The target, a bacterial PqqD family protein, has this sequence: MHEEDNLNLHPDILFRAVPPEGVLVDQRVPSVMVVNATGLRMLEMIREKGSRKAVILALADEYEALAETISADVDAFLDDLRSRDMLS

The starting binder is a nanobody of 121 residues: EVQLVESGGGLVQPGRSLTLSCAASGFTVGFYEITWYRQAPGKQRELVAFIDAEGTNYADSVKGRFTISRDNAKNSIYLQMNSLRPEDTALYYCAAKRDFFAGESDEPDYWGQGTQVTVSS

Here is the predicted structure of the unmutated complex.
């Protein structure tokens, strides 16, 4: 693995917005989960940007927050996804 | 380094107002469910109010008197307490829970040390 910070959801993980929340489907189990508004936003950014750095910068701008602080929050979300085997 | 620091507590007469502050560092308050709890001596800790990305919620005993709010620029949460009563006397804590998935956990990830509110004539 290289130093690149690529992010990809596992191909069997699907999600849809059901505003203000989201629904995440893990086809492997199968299971369906509700994702809160923040979790939905992070999933959207992961799909749209595909890299950790780009997600952090976009969220820092959107929330008017320091990239260092956003970085910690993004990493917490990514760790949660990893614990569920939801990243590829 | 994550920290939650409460301030604004004090001794006040019944009917008066106080504003509590919860200043966060090391995480973004807008990403977390932030809850004010209180605990009076000899009593169990009770939820007072919480705020998350979806809105606010209040315990029945404080509805209409207390207001929770968030200031993202200051990375802080506030609890405006109006029409204070002796039964509001307690140590007030803020706590933060990262709750990306509904029903995941009831336990906060981070806790403040608390600020004392005493309502007495």

The site on the target combines strand residues, including Met33, Val34 and Val35, with the loop residue Asn36 and a helical surface. That surface mixes the hydrophobic Met42, Ile70 and Phe77 with the charged Asp73, Asp80 and Arg84. The nanobody meets it mainly through its CDR1 and CDR3 loops, and numbering is sequential along each chain, not by an antibody scheme.

Every structure and every effect on binding here is computed, not measured. Each mutant makes one swap in the working design, the best binder so far.

Binder Phe31, in CDR1, rests against the target's Thr38, Met42, Tyr63, Ile70 and Asp73. Would F31W give a better binder?

Result: No, a worse one is predicted. The mutant cannot be placed reliably on the target, so its contacts are unknown, but tryptophan's double ring may be too bulky here.

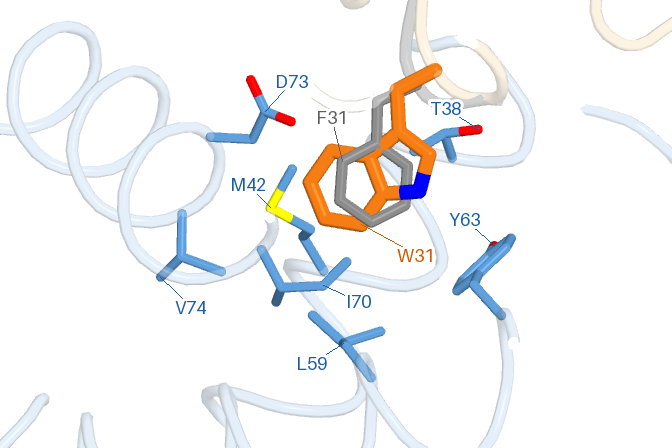
F31W is shown with the old side chain in gray, the new one in orange, and target residues including Met42, Tyr63 and Ile70 in blue. In every panel, a dashed line is a polar contact in that particular model; the discussion ignores those that don't recur across predictions.

Binder Phe27, also in CDR1, only grazes the target's Thr69 and Asp73. Is F27Q enhancing, neutral or detrimental for affinity?

Result: Detrimental, as modelled. No dependable binding geometry emerges. Since the old ring makes so little contact, its role may be to support the loop's shape.

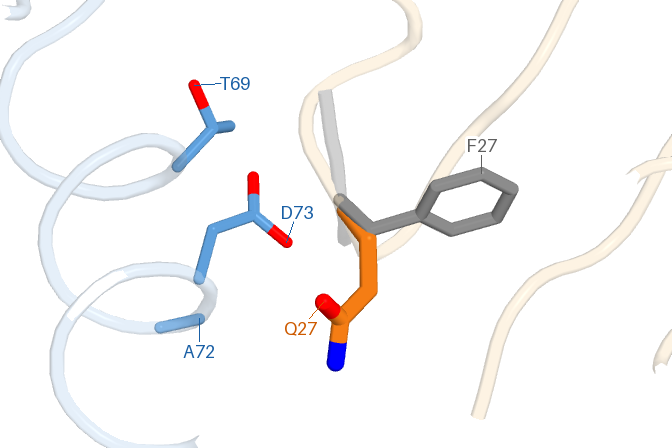
F27Q is shown beside target Thr69, Ala72 and Asp73.

Binder Ala102, in CDR3, lies against the target's Val34, and their backbones share a hydrogen bond. Is A102D worth pursuing?

Result: Not for binding, which is predicted to stay about the same. Asp102 keeps both interactions but brings a negative charge near target Glu21. The backbone bond, available to either residue, probably matters more than that repulsion. Alanine stays.

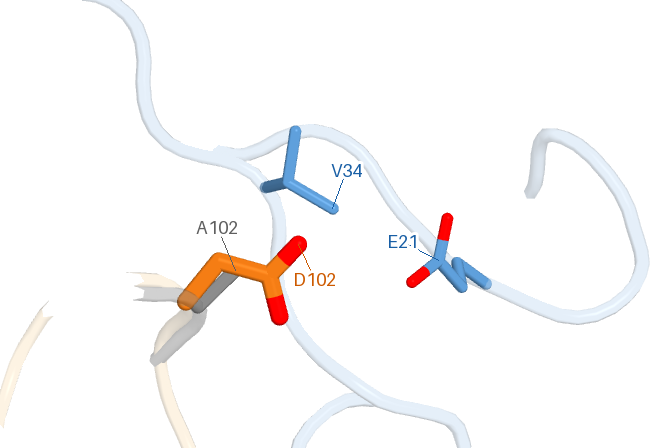
A102D is shown with target Glu21 and Val34.

F31Y adds a hydroxyl to the binder ring that sits among target Thr38, Met42, Tyr63, Ile70 and Asp73. Does it raise affinity, reduce it or leave it alone?

Result: It reduces predicted affinity. The modelled complex is too uncertain to read. As with tryptophan, a side chain larger than phenylalanine may not fit.

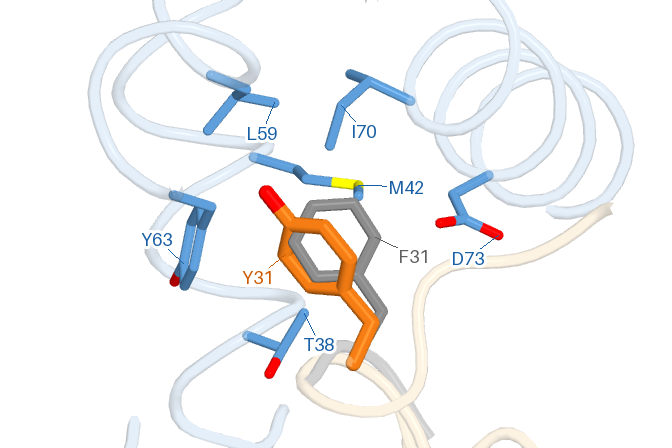
F31Y is shown among target Thr38, Met42, Tyr63 and Ile70.

F27H puts a smaller, polar ring where binder Phe27 skims target Thr69 and Asp73. Would ordering it get you a better binder?

Result: No, an equivalent one is expected, and Phe27 stays. His27 touches target Ala72 and Asp73 and hydrogen-bonds to the latter. Set beside the glutamine mutant, this suggests that a ring matters more here than hydrogen bonding.

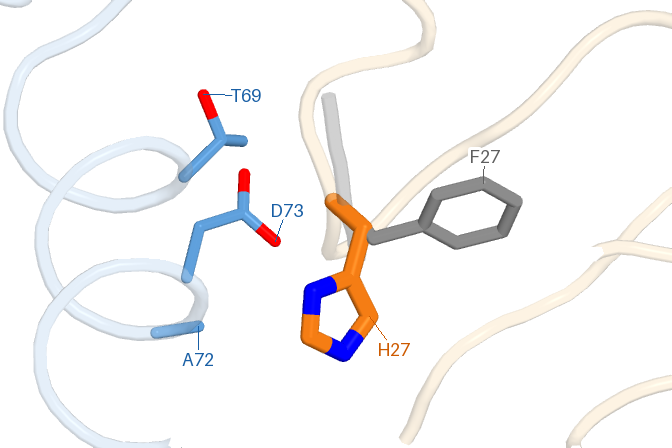
F27H is shown near target Thr69, Ala72 and Asp73.

F31L offers a branched aliphatic side chain to the ring's target neighbours, Thr38, Met42, Tyr63, Ile70 and Asp73. How would you classify its effect on affinity?

Result: Enhancing, by prediction, and F31L enters the working design. Leu31 touches the same residues, while binder Asp99 now hydrogen-bonds to target Asn36 through its side chain instead of its backbone. Leucine probably fits a tight space more comfortably than any of the aromatic rings tried.

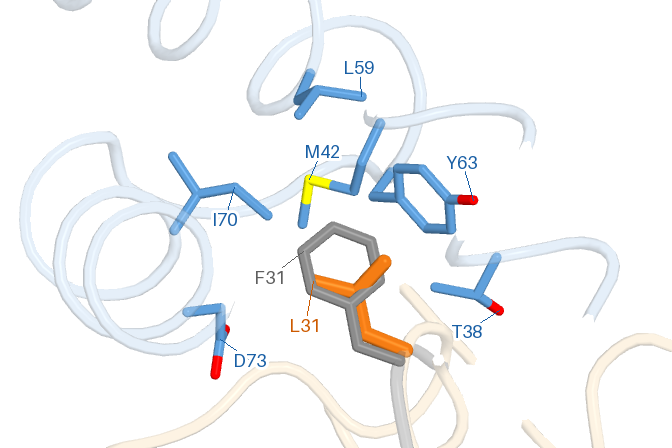
F31L is shown among target Thr38, Met42, Tyr63 and Ile70.

Binder Phe101, in CDR3, contacts Met33 and Val35 on the target's strand and Phe77 and Asp80 on its helix. Is the F101W mutant worth pursuing?

Result: Yes, it is predicted to bind far better, and the swap is carried forward. Trp101 keeps those contacts, reaches target Leu24, Leu81 and Arg84, and hydrogen-bonds to Asp80, while its backbone bonds to Asn36. The larger ring likely fills this hydrophobic hollow more fully, with its NH suiting the nearby acid.

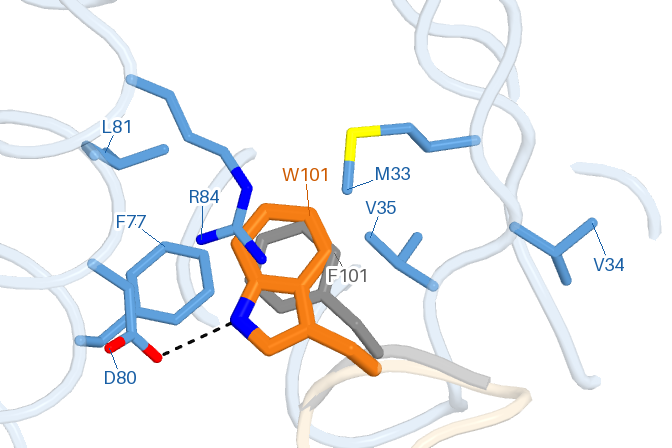
F101W is shown with target Met33, Val35, Phe77, Asp80 and Leu81.

A102G strips the methyl group from the binder residue that touches target Val34 and pairs with its backbone. Is this affinity-enhancing, affinity-reducing or affinity-neutral?

Result: Affinity-neutral in the prediction, so alanine remains. Gly102 loses the packing against Val34 but holds the backbone bond, which suggests the methyl adds little.

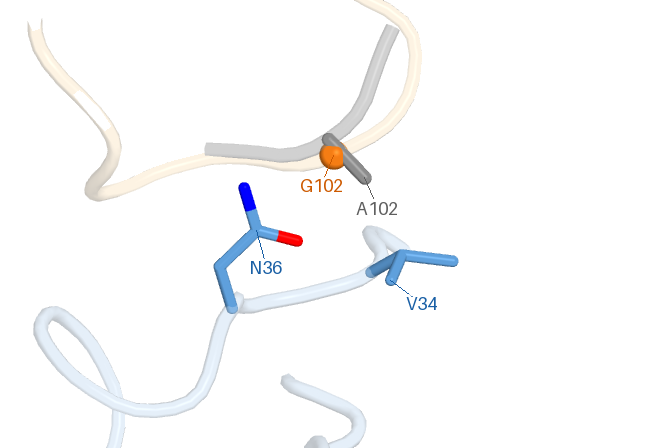
A102G is shown beside target Val34 and Asn36.

Binder Tyr32, in CDR1, hydrogen-bonds to target Asp73. Would removing its hydroxyl with Y32F give a better binder?

Result: Yes, a better one is predicted, and Y32F joins the working design. Phe32 loses the bond and only brushes Asp73, so the contacts do not explain the gain. Possibly the bond does not repay the cost of pulling water away from the hydroxyl.

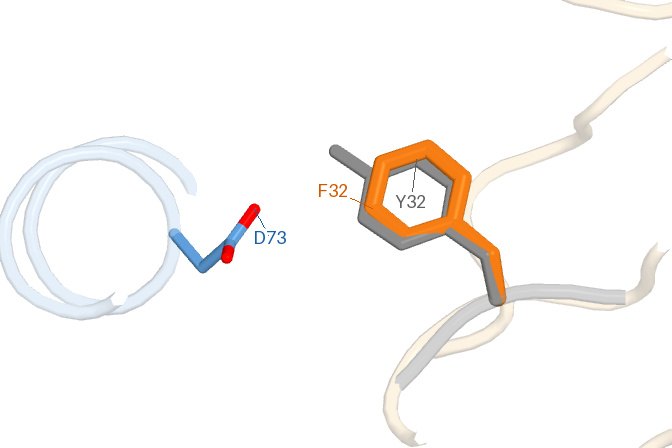
Y32F is shown with target Asp73.

Binder Phe100, in CDR3, nestles among target Thr38, Gly39, Met42, Ala76 and Phe77, with its backbone bonded to that of Asn36. Is F100Q enhancing, neutral or detrimental?

Result: Strongly detrimental to computed affinity. Gln100 keeps the backbone bond but loses Met42 and Ala76. A polar amide is probably a poor substitute for a broad ring on this largely nonpolar surface.

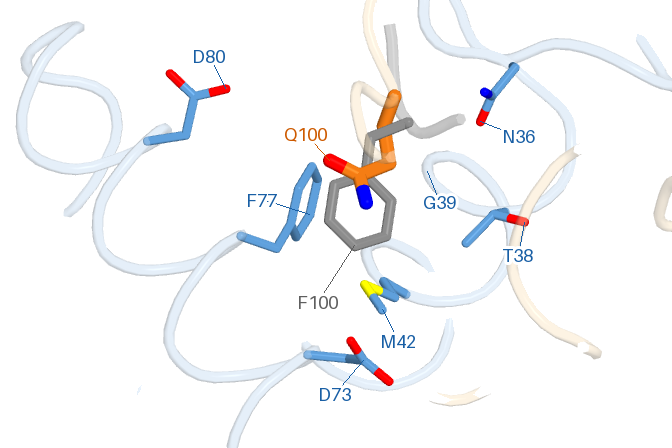
F100Q is shown with target Asn36, Thr38, Met42 and Phe77.

Next door, binder Asp99 touches and hydrogen-bonds to target Asn36, while its backbone bonds to Thr38. Does D99M merit a follow-up?

Result: No, it is expected to bind far worse. Met99 makes only a backbone bond to Asn36, and binder Phe100 and Trp101 lose touch with target Gly39 and Leu24, respectively. Aspartate's short polar side chain may help seat this whole stretch of CDR3.

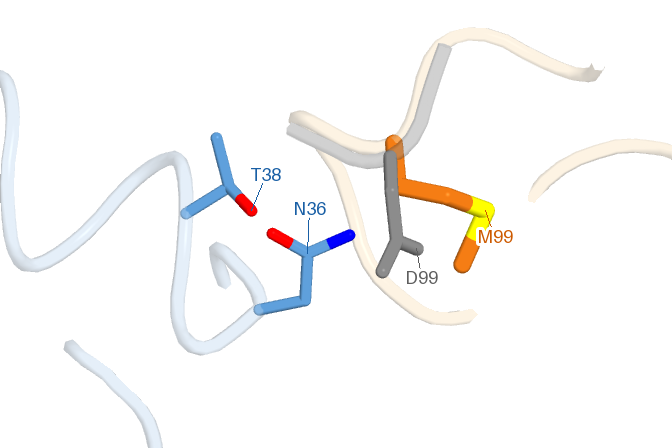
D99M is shown beside target Asn36 and Thr38.

Binder Glu54, in CDR2, meets target Pro20 and lies near Glu21, another negative charge. Does E54Y raise affinity, lower it or neither?

Result: Neither, as modelled, and Glu54 is kept. Tyr54 removes the like-charge pairing, still meets Pro20, and adds packing and hydrogen bonds with target Asn36 and Ala37, the latter bond to the backbone. The contacts leave the lack of benefit unexplained.

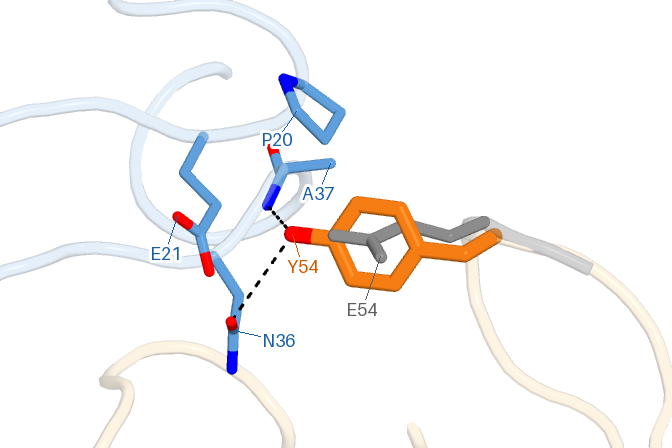
E54Y is shown with target Pro20, Glu21, Asn36 and Ala37.

Binder Trp101 lies against target Leu24, Met33, Val35, Phe77, Asp80 and Leu81, with hydrogen bonds to Asp80 and Asn36. Would W101Y improve on the working design?

Result: No, it gives a worse predicted binder. Tyr101 retains both bonds but falls short of Leu24 and Leu81. This points to tryptophan's hydrophobic reach as an important part of its advantage.

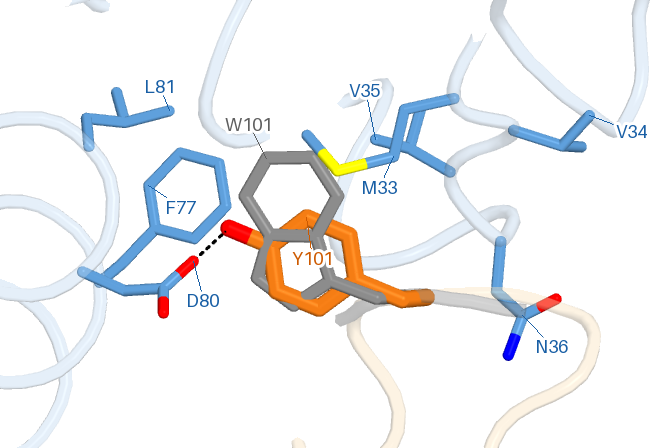
W101Y is shown among target Met33, Val35, Phe77 and Asp80.

Binder Phe32 has only a glancing contact with target Asp73. How would you classify F32V, which puts in a small branched side chain?

Result: Highly detrimental to predicted binding. Val32 has no lasting target contact, binder Leu31 loses target Met42, and binder Thr28 forms new hydrogen bonds to target Thr69 and Ile70. Those shifts suggest that the ring helps position CDR1.

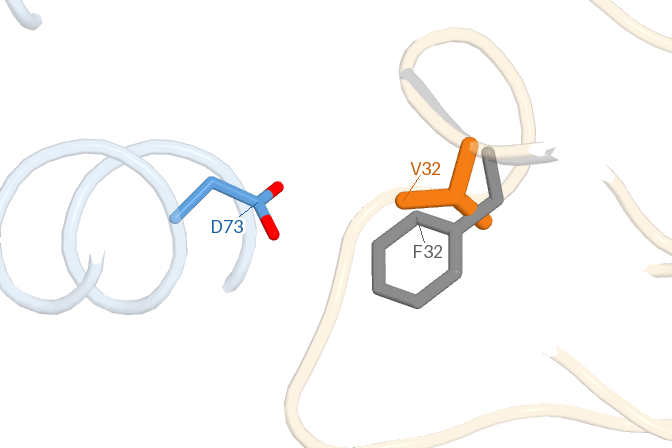
F32V is shown near target Asp73.

Binder Gly30, in CDR1, is just within reach of target Thr38 and Tyr63. Is G30Y worth pursuing for binding?

Result: No, modelled binding is far worse. Tyr30 settles against Tyr63, but binder Leu31 loses target Met42 and Ile70. The added bulk, or the loss of glycine's backbone freedom, may pull leucine out of place.

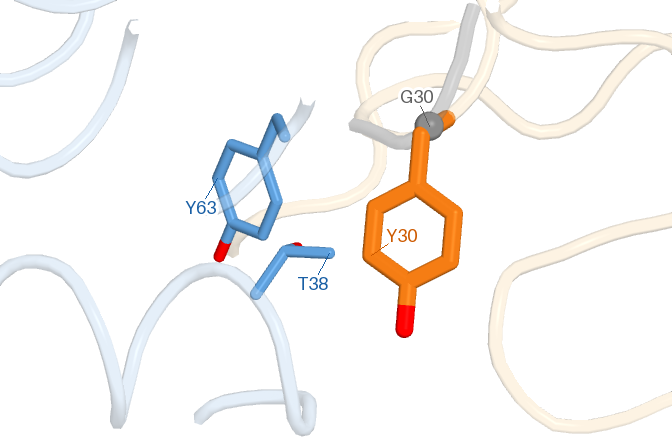
G30Y is shown beside target Thr38 and Tyr63.

F100L keeps a hydrophobic side chain where the binder's ring meets target Thr38, Gly39, Met42, Ala76 and Phe77. Is it affinity-enhancing, affinity-reducing or affinity-neutral?

Result: Sharply affinity-reducing, by computation. Leu100 holds Thr38, Phe77 and the backbone bond to target Asn36, but gives up Gly39, Met42 and Ala76. Together with the glutamine mutant, this implies that the ring's size and flat shape matter beyond simple hydrophobicity.

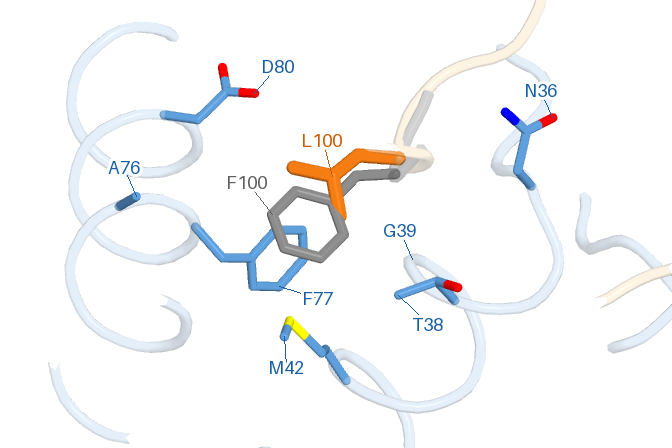
F100L is shown with target Thr38, Gly39, Met42, Ala76 and Phe77.

Binder Ala102 touches target Val34 and bonds to its backbone. Would A102R, with its long, positively charged side chain, give a better binder?

Result: No, a worse one is expected. Arg102 keeps the Val34 interactions and gains a salt bridge to target Glu21, but binder Asp99 loses its backbone bond to target Thr38. Since glycine and aspartate are tolerated, arginine's length may be disturbing the loop.

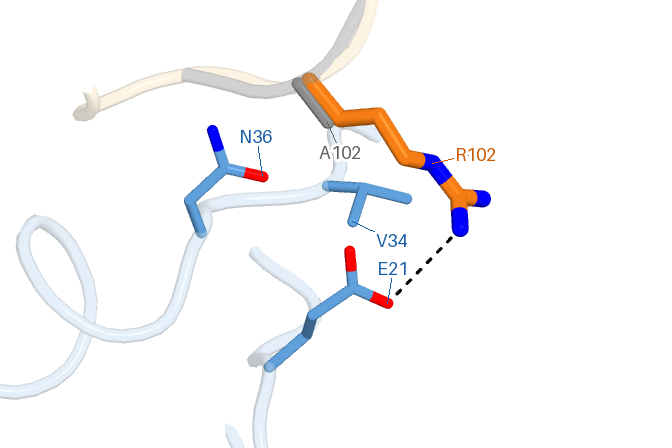
A102R is shown with target Glu21, Val34 and Asn36.

F32K places a positive charge where binder Phe32 lightly brushes the target's acidic Asp73. Is the swap enhancing, neutral or detrimental?

Result: Strongly detrimental in the prediction. Lys32 forms no stable contact with Asp73 or any other target residue. As with valine, binder Leu31 loses target Met42 and binder Thr28 gains bonds to target Thr69 and Ile70, again suggesting that the ring braces CDR1.

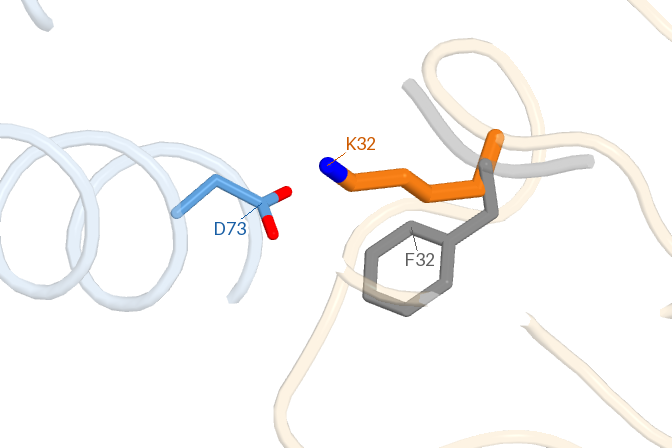
F32K is shown beside target Asp73.

Binder Trp101 spans target Leu24, Met33, Val35, Phe77 and Leu81 and bonds to Asp80 and Asn36. With binder Phe32 now in place, is W101F worth pursuing?

Result: No, it is predicted to bind worse. Phe101 loses Leu24, Leu81 and both hydrogen bonds. Like tyrosine, the single ring probably leaves the hollow underfilled.

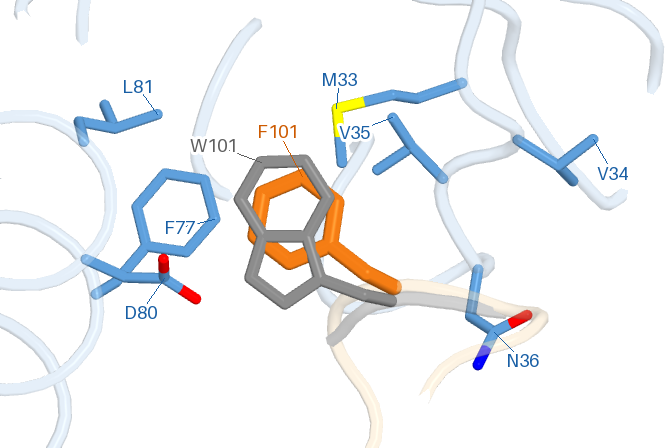
W101F is shown among target Met33, Val35, Phe77, Asp80 and Leu81.

The best design of the series carries F31L, Y32F and F101W, and its predicted binding is far better than that of the start. Its sequence is: EVQLVESGGGLVQPGRSLTLSCAASGFTVGLFEITWYRQAPGKQRELVAFIDAEGTNYADSVKGRFTISRDNAKNSIYLQMNSLRPEDTALYYCAAKRDFWAGESDEPDYWGQGTQVTVSS

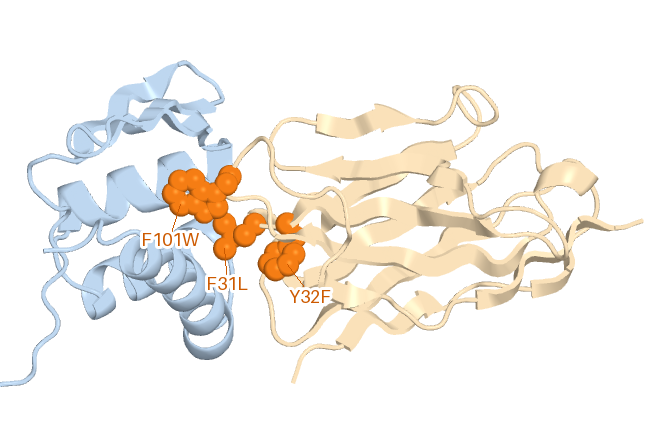
The whole final complex is shown with the target in pale blue, the binder in pale orange and the side chains changed by F31L, Y32F and F101W as orange spheres.

Against this target, the predictions favor an interface carried by CDR3. Binder Asp99 supplies a short polar partner for target Asn36, binder Phe100 lays an aromatic ring against target Met42 and Phe77, and binder Trp101 reaches target Leu24 and Leu81 while bonding to Asp80. A small residue suits binder position 102, whose backbone pairs with target Val34. In CDR1, they favor glycine at 30, leucine at 31 and phenylalanine at 32, with a ring at 27.

They disfavor larger rings at 31, smaller side chains at 100 and 101, methionine at 99, and bulk at 30 or 102. They also argue against removing the rings at 27 and 32, however little these touch the target. An extra hydrogen bond or salt bridge at the edge of the site brings no predicted gain in these mutants, so the fit of the central side chains comes first.